Sequence changes in a nanobody against a DUF3850 domain-containing protein

The target is a DUF3850 domain-containing protein: MCTVHELKIGPMFFSEVLSGNKKAEFRINDREFKCGDFLMLREWEGEYTGNQFIVRITHILEVSNLVSDCSNWVMLSIEPINDQSASVKG

The starting binder is a nanobody, numbered sequentially along its chain: QLQLVESGGGLVQAGGSLRLSCTASGSTGPMGWFRQGPGKEREFVAWIDGSGGTTYYADSVKGRFTISRDNAKNTLYLQMNSLKSEDTAVYYCAADTEKTDVMTVWGKGTRVTVSS

All structures and binding effects here are computed predictions rather than measurements.

If the binder carries M103H, is it predicted to bind more strongly? No, binding is expected to weaken. A flexible, hydrophobic methionine gives way to a more polar ring, but neither version can be placed reliably on the target, so the cause is unclear. The start remains the parent sequence.

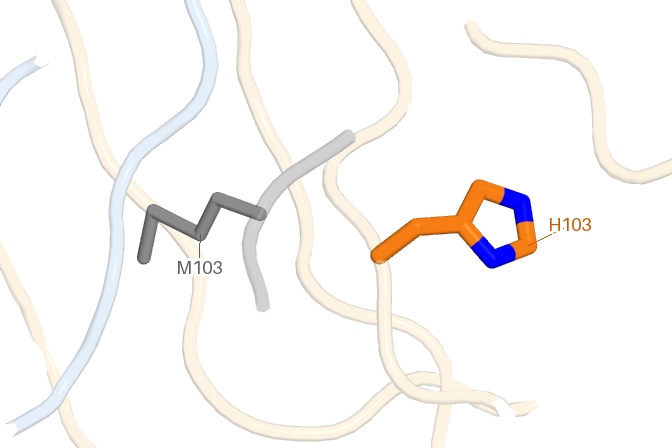
M103H, with the old binder laid onto the new pose, the old side chain gray and the new one orange; target residues, blue in close-ups, are too distant to appear. Each close-up shows one of several predicted models, with close polar atoms joined by dashes; the description keeps to bonds found in a majority of the models.

Does the P30S variant bind more tightly or more loosely than the parent sequence? More loosely, by prediction. Serine frees the backbone from proline's ring and adds a hydroxyl, but with the binder's position uncertain, no contact explains the drop.

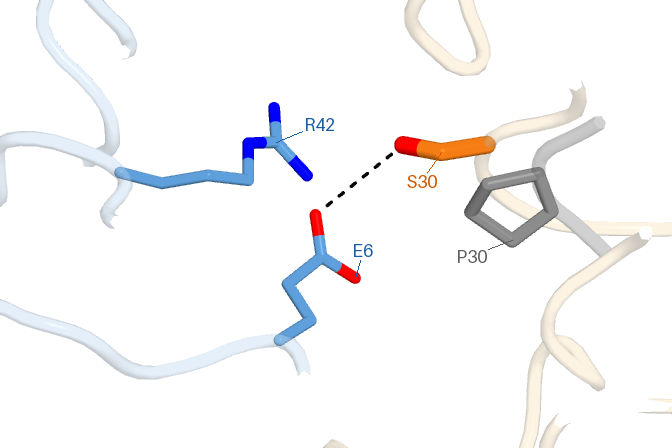
P30S with target Glu6 and Arg42.

Does a variant with both W47Y and M103F retain less affinity? Yes, its predicted affinity is lower. One aromatic side chain shrinks while another is introduced. The docking is still unreliable, and neither change can be blamed alone.

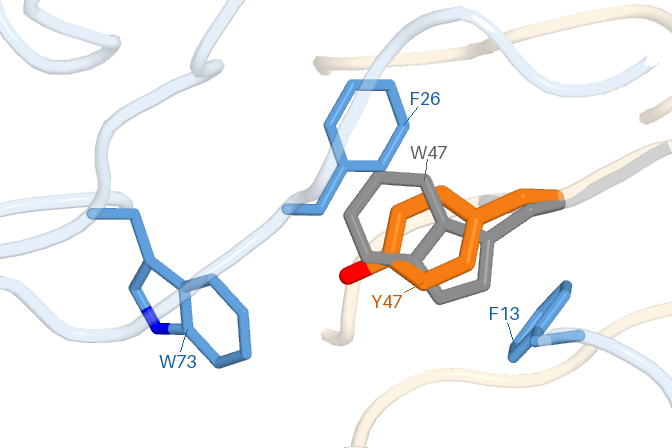
W47Y with target Phe13, Phe26 and Trp73, the old binder laid onto the new pose.

Up, down or flat: where does predicted binding go after W47M? Down. Methionine is hydrophobic but lacks tryptophan's broad, flat ring. That ring may matter, though there is no dependable interface to show how.

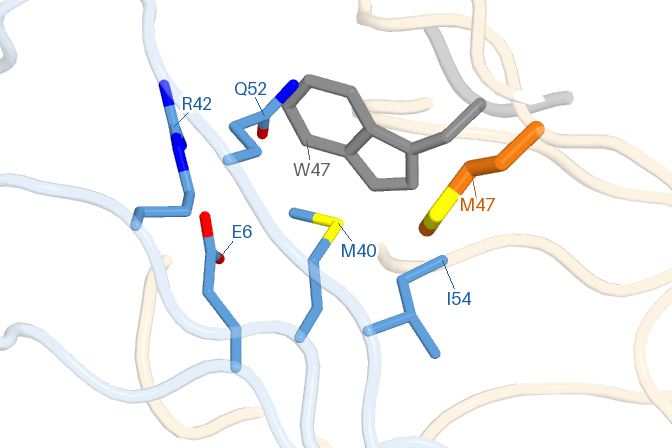
W47M with target Glu6, Met40, Arg42, Gln52 and Ile54.

Is W47V together with M103Y favourable or unfavourable? Unfavourable for modelled binding. Position 47 becomes small and branched, and position 103 gains an aromatic ring with a hydroxyl. Their effects cannot be separated, and the binding geometry stays unresolved.

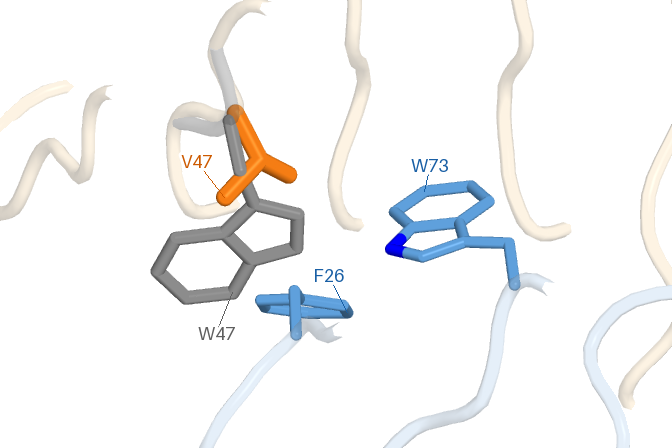
W47V with target Phe26 and Trp73, the old binder laid onto the new pose.

Would D49I strengthen binding? No, it is predicted to weaken it. Swapping a negative charge for a branched hydrocarbon may remove a useful polar interaction, but neither complex is certain enough to identify a partner.

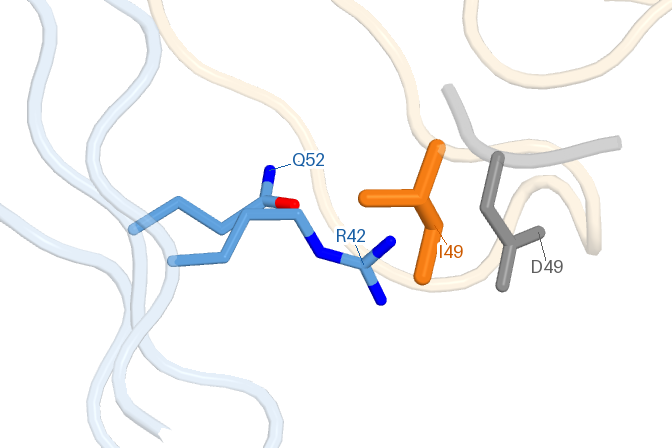
D49I with target Arg42 and Gln52.

Is the V102S variant expected to hold the target more tightly or more loosely? More loosely. A small hydrophobic side chain becomes polar, again without trustworthy contacts to explain the result. The parent sequence is still the starting one.

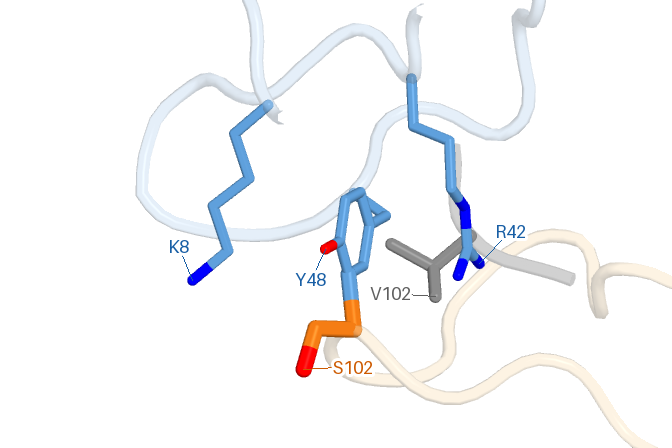
V102S with target Lys8, Arg42 and Tyr48, the old binder laid onto the new pose.

Does the variant combining T54H and T104N retain less affinity? No, it is predicted to have more, and both changes enter the parent sequence. The binder now takes a well-defined position, with His54 resting against Gly50 in a target loop and Asn104 grazing Thr3 on a target strand. Histidine offers more packing surface than threonine, while asparagine replaces a branch near the backbone with a longer polar reach. Either change, or both, could be responsible.

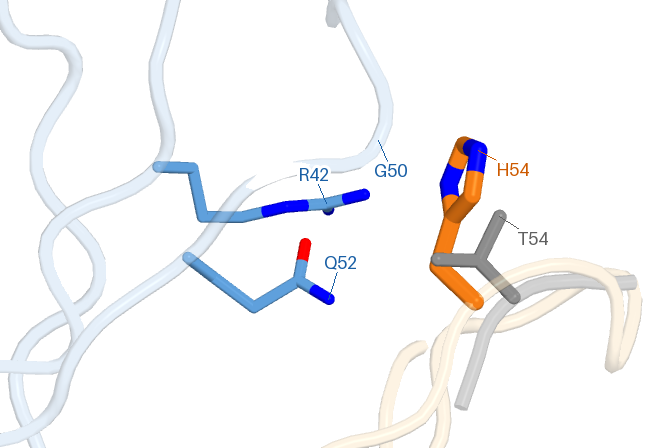
T54H with target Arg42, Gly50 and Gln52.

Is computed binding up, down or flat after T97A? Up, by a large margin, and the change is carried forward. Neither Thr97 nor Ala97 keeps a consistent contact with the target. Elsewhere, the binder loses the packing of Pro30 on target Glu6, that of Phe44 on target Ile81, and a hydrogen bond from Trp47 to Glu6. These losses do not explain the gain. One possibility is that the smaller alanine lets the binder's third binding loop settle into a more suitable shape.

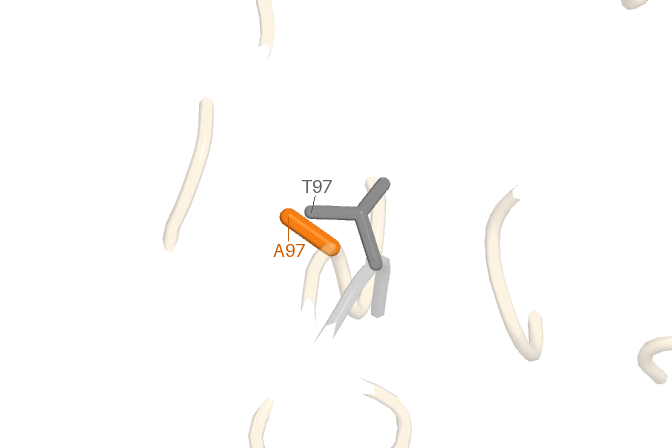
T97A, with no target residue near enough to be drawn.

Is W47F favourable or unfavourable for predicted binding? Unfavourable, so Trp47 stays. Phenylalanine lies against target Met40, Arg42 and Gln52, just as tryptophan does, but the surrounding interface shifts. Hydrogen bonds disappear between binder His54 and target Arg42, the binder's Thr55 backbone and target Gln52, and binder Tyr56 and target Asn82. In exchange, binder Pro30 and Phe34 meet target Glu6 and Ile54 respectively, and Tyr56 bonds to the Ile54 backbone. The smaller ring may seat the binder in a way that suits its polar neighbours less well.

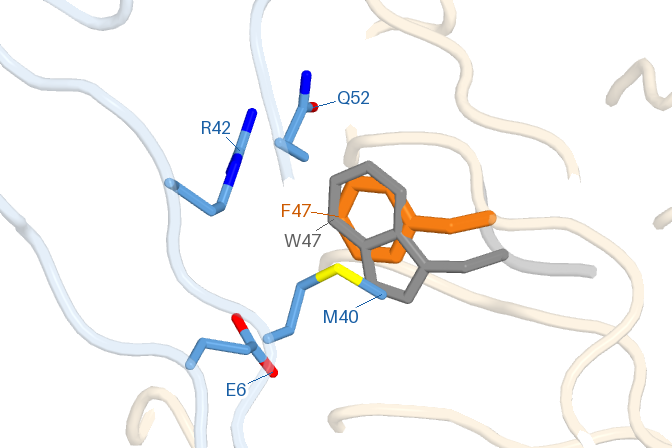
W47F with target Glu6, Met40, Arg42 and Gln52.

If the current parent sequence carries P30S, does binding get stronger? Yes, it is predicted to, and Ser30 is kept. Where proline only brushes target Glu6, serine makes a hydrogen bond, a natural pairing for a small donor and a carboxylate. Binder Trp47 also gains packing on Glu6, and the binder's Asp101 backbone bonds to target Arg31, although binder Asp96 now brings its negative charge near Glu6. The same change hurt the starting sequence, which suggests that serine helps only once the rest of the binder is well seated.

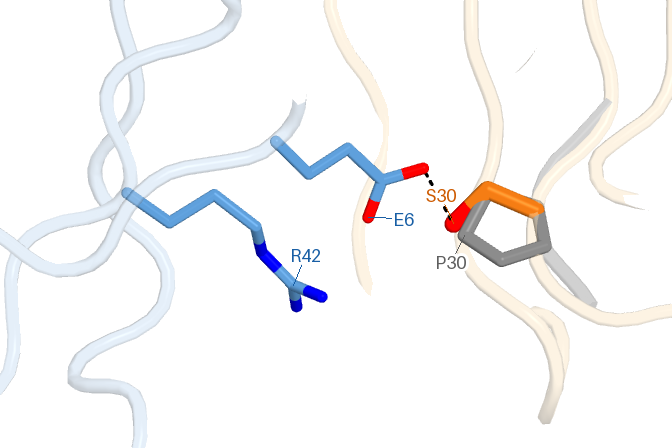
P30S with target Glu6 and Arg42.

Does the D101G variant bind more tightly or more loosely? Neither: it is predicted to bind about as well, and Asp101 stays. Glycine keeps the backbone hydrogen bonds to target Arg31 and to the backbone of target Glu6. It removes a negative charge close to Glu6, but binder positions 101 and 47 both stop packing against that residue. Reduced repulsion and lost packing may roughly cancel.

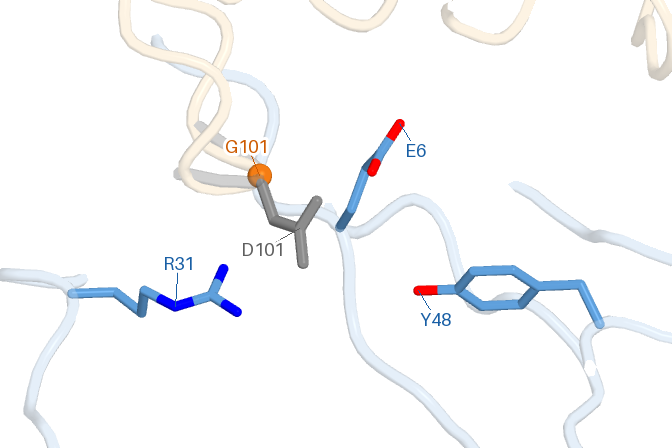
D101G with target Glu6, Arg31 and Tyr48.

Does D49I, made in the current parent sequence, leave less affinity? Yes, far less by prediction. Binder Asp49 forms a salt bridge with target Arg42, which isoleucine cannot do, and the variant no longer docks convincingly. This charge pair probably helps anchor the interface, and Asp49 is retained.

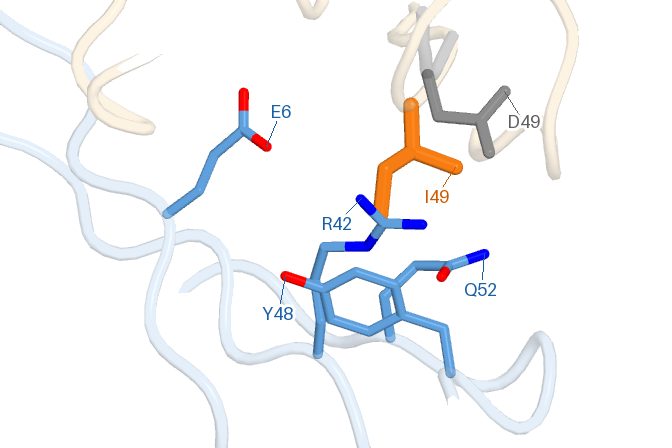
D49I with target Glu6, Arg42, Tyr48 and Gln52, the variant laid onto the earlier design's pose.

Up, down or flat: what does V102I do to modelled binding? Flat, so valine remains. Val102 skims target Thr3, Val4, His5 and Arg31, whereas the longer isoleucine settles against Arg31. Meanwhile, hydrogen bonds are lost between the binder's Tyr57 backbone and target Asn82, and between binder Asp59 and the target's Asp83 backbone. Those losses may offset the closer packing.

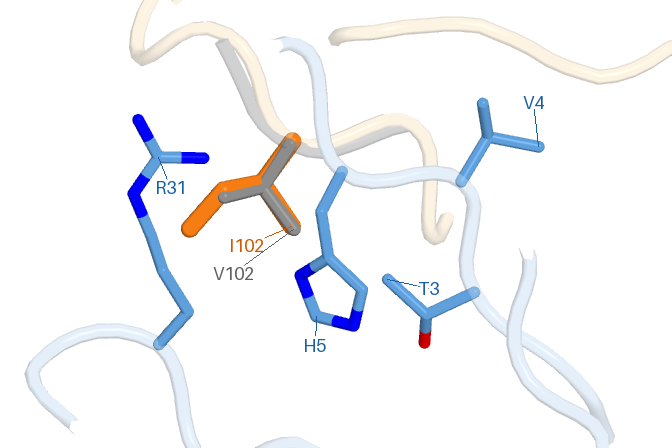
V102I with target Thr3, Val4, His5 and Arg31.

Is W47I favourable or unfavourable? Strongly unfavourable for predicted binding, and it is not kept. Binder Trp47 spans Glu6, Met40, Arg42 and Gln52 on the target's strands, and with isoleucine the binder's placement becomes uncertain. Since methionine and phenylalanine also fall short, this surface seems to need the breadth of tryptophan's ring, beyond simple hydrophobicity.

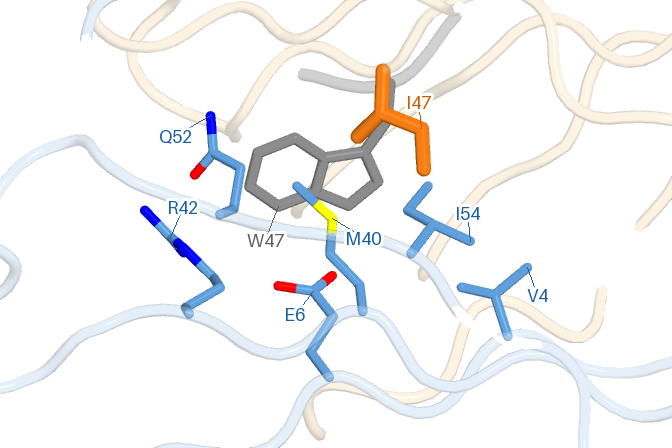
W47I with target Val4, Glu6, Met40, Arg42, Gln52 and Ile54.

Would binding get stronger with D49P? No, it is expected to weaken, and the parent sequence stands. The salt bridge to target Arg42 becomes a glancing contact. Binder His54, Thr55 and Tyr56 also lose their respective hydrogen bonds to target Arg42, Gln52 and Asn82. Instead, the His54 backbone bonds to Gln52, while Tyr56 bonds to the target's Ile54 backbone and leans on its Ala86. These new contacts apparently cannot replace the charge pair and the network around it.

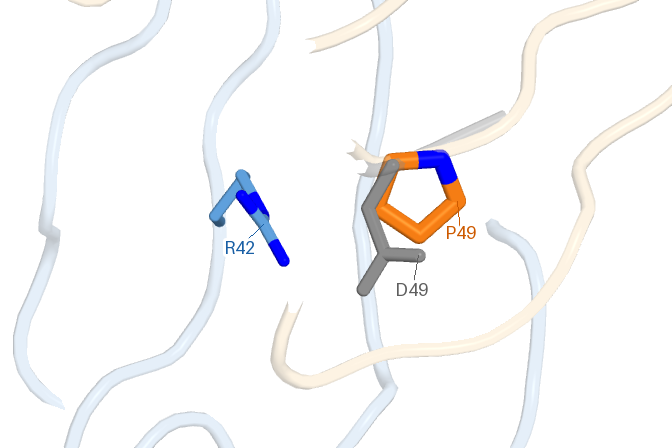
D49P with target Arg42.

The best design overall carries P30S, T54H, T97A and T104N, has a confidently modelled interface, and is predicted to bind far better than the start: QLQLVESGGGLVQAGGSLRLSCTASGSTGSMGWFRQGPGKEREFVAWIDGSGGHTYYADSVKGRFTISRDNAKNTLYLQMNSLKSEDTAVYYCAADAEKTDVMNVWGKGTRVTVSS

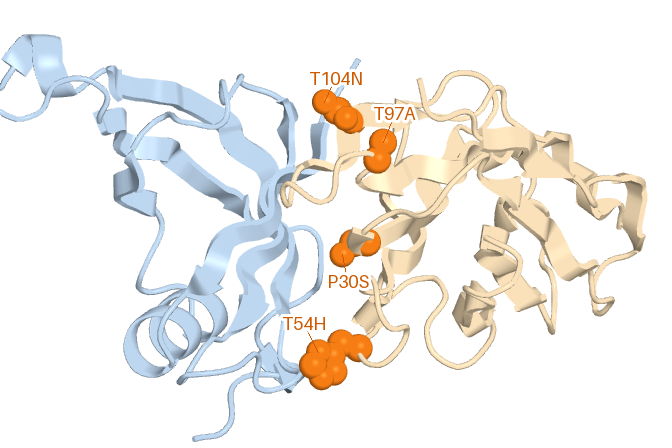
The whole final complex, with the target pale blue, the binder pale orange and side chains that differ from the start as orange spheres.

Against this target, the predictions favour a broad aromatic ring at binder position 47, lying across the target's strands, and a negative charge at position 49 to meet target Arg42. Every replacement tried for Trp47 or Asp49 fares worse. Once the binder is seated, a small hydrogen-bond donor at position 30 suits target Glu6. Alanine is strongly preferred to threonine at position 97, apparently for indirect reasons, while His54 and Asn104 are supported only as a pair.

Around this core, binder Phe34, Phe44, Tyr56 and Trp106 supply aromatic packing, and Tyr56, Tyr57 and Asp59 bond to target Asn82, though none of these is varied here. Binder Met103 packs against target Val4 and pairs with its backbone, and the variants replacing it, all made in the starting sequence, fare worse. There is more freedom at position 101, where glycine preserves the backbone bonds, and at 102, which accepts isoleucine, although serine there hurts the start. Above all, the predictions advise against shrinking Trp47 or removing the charge of Asp49.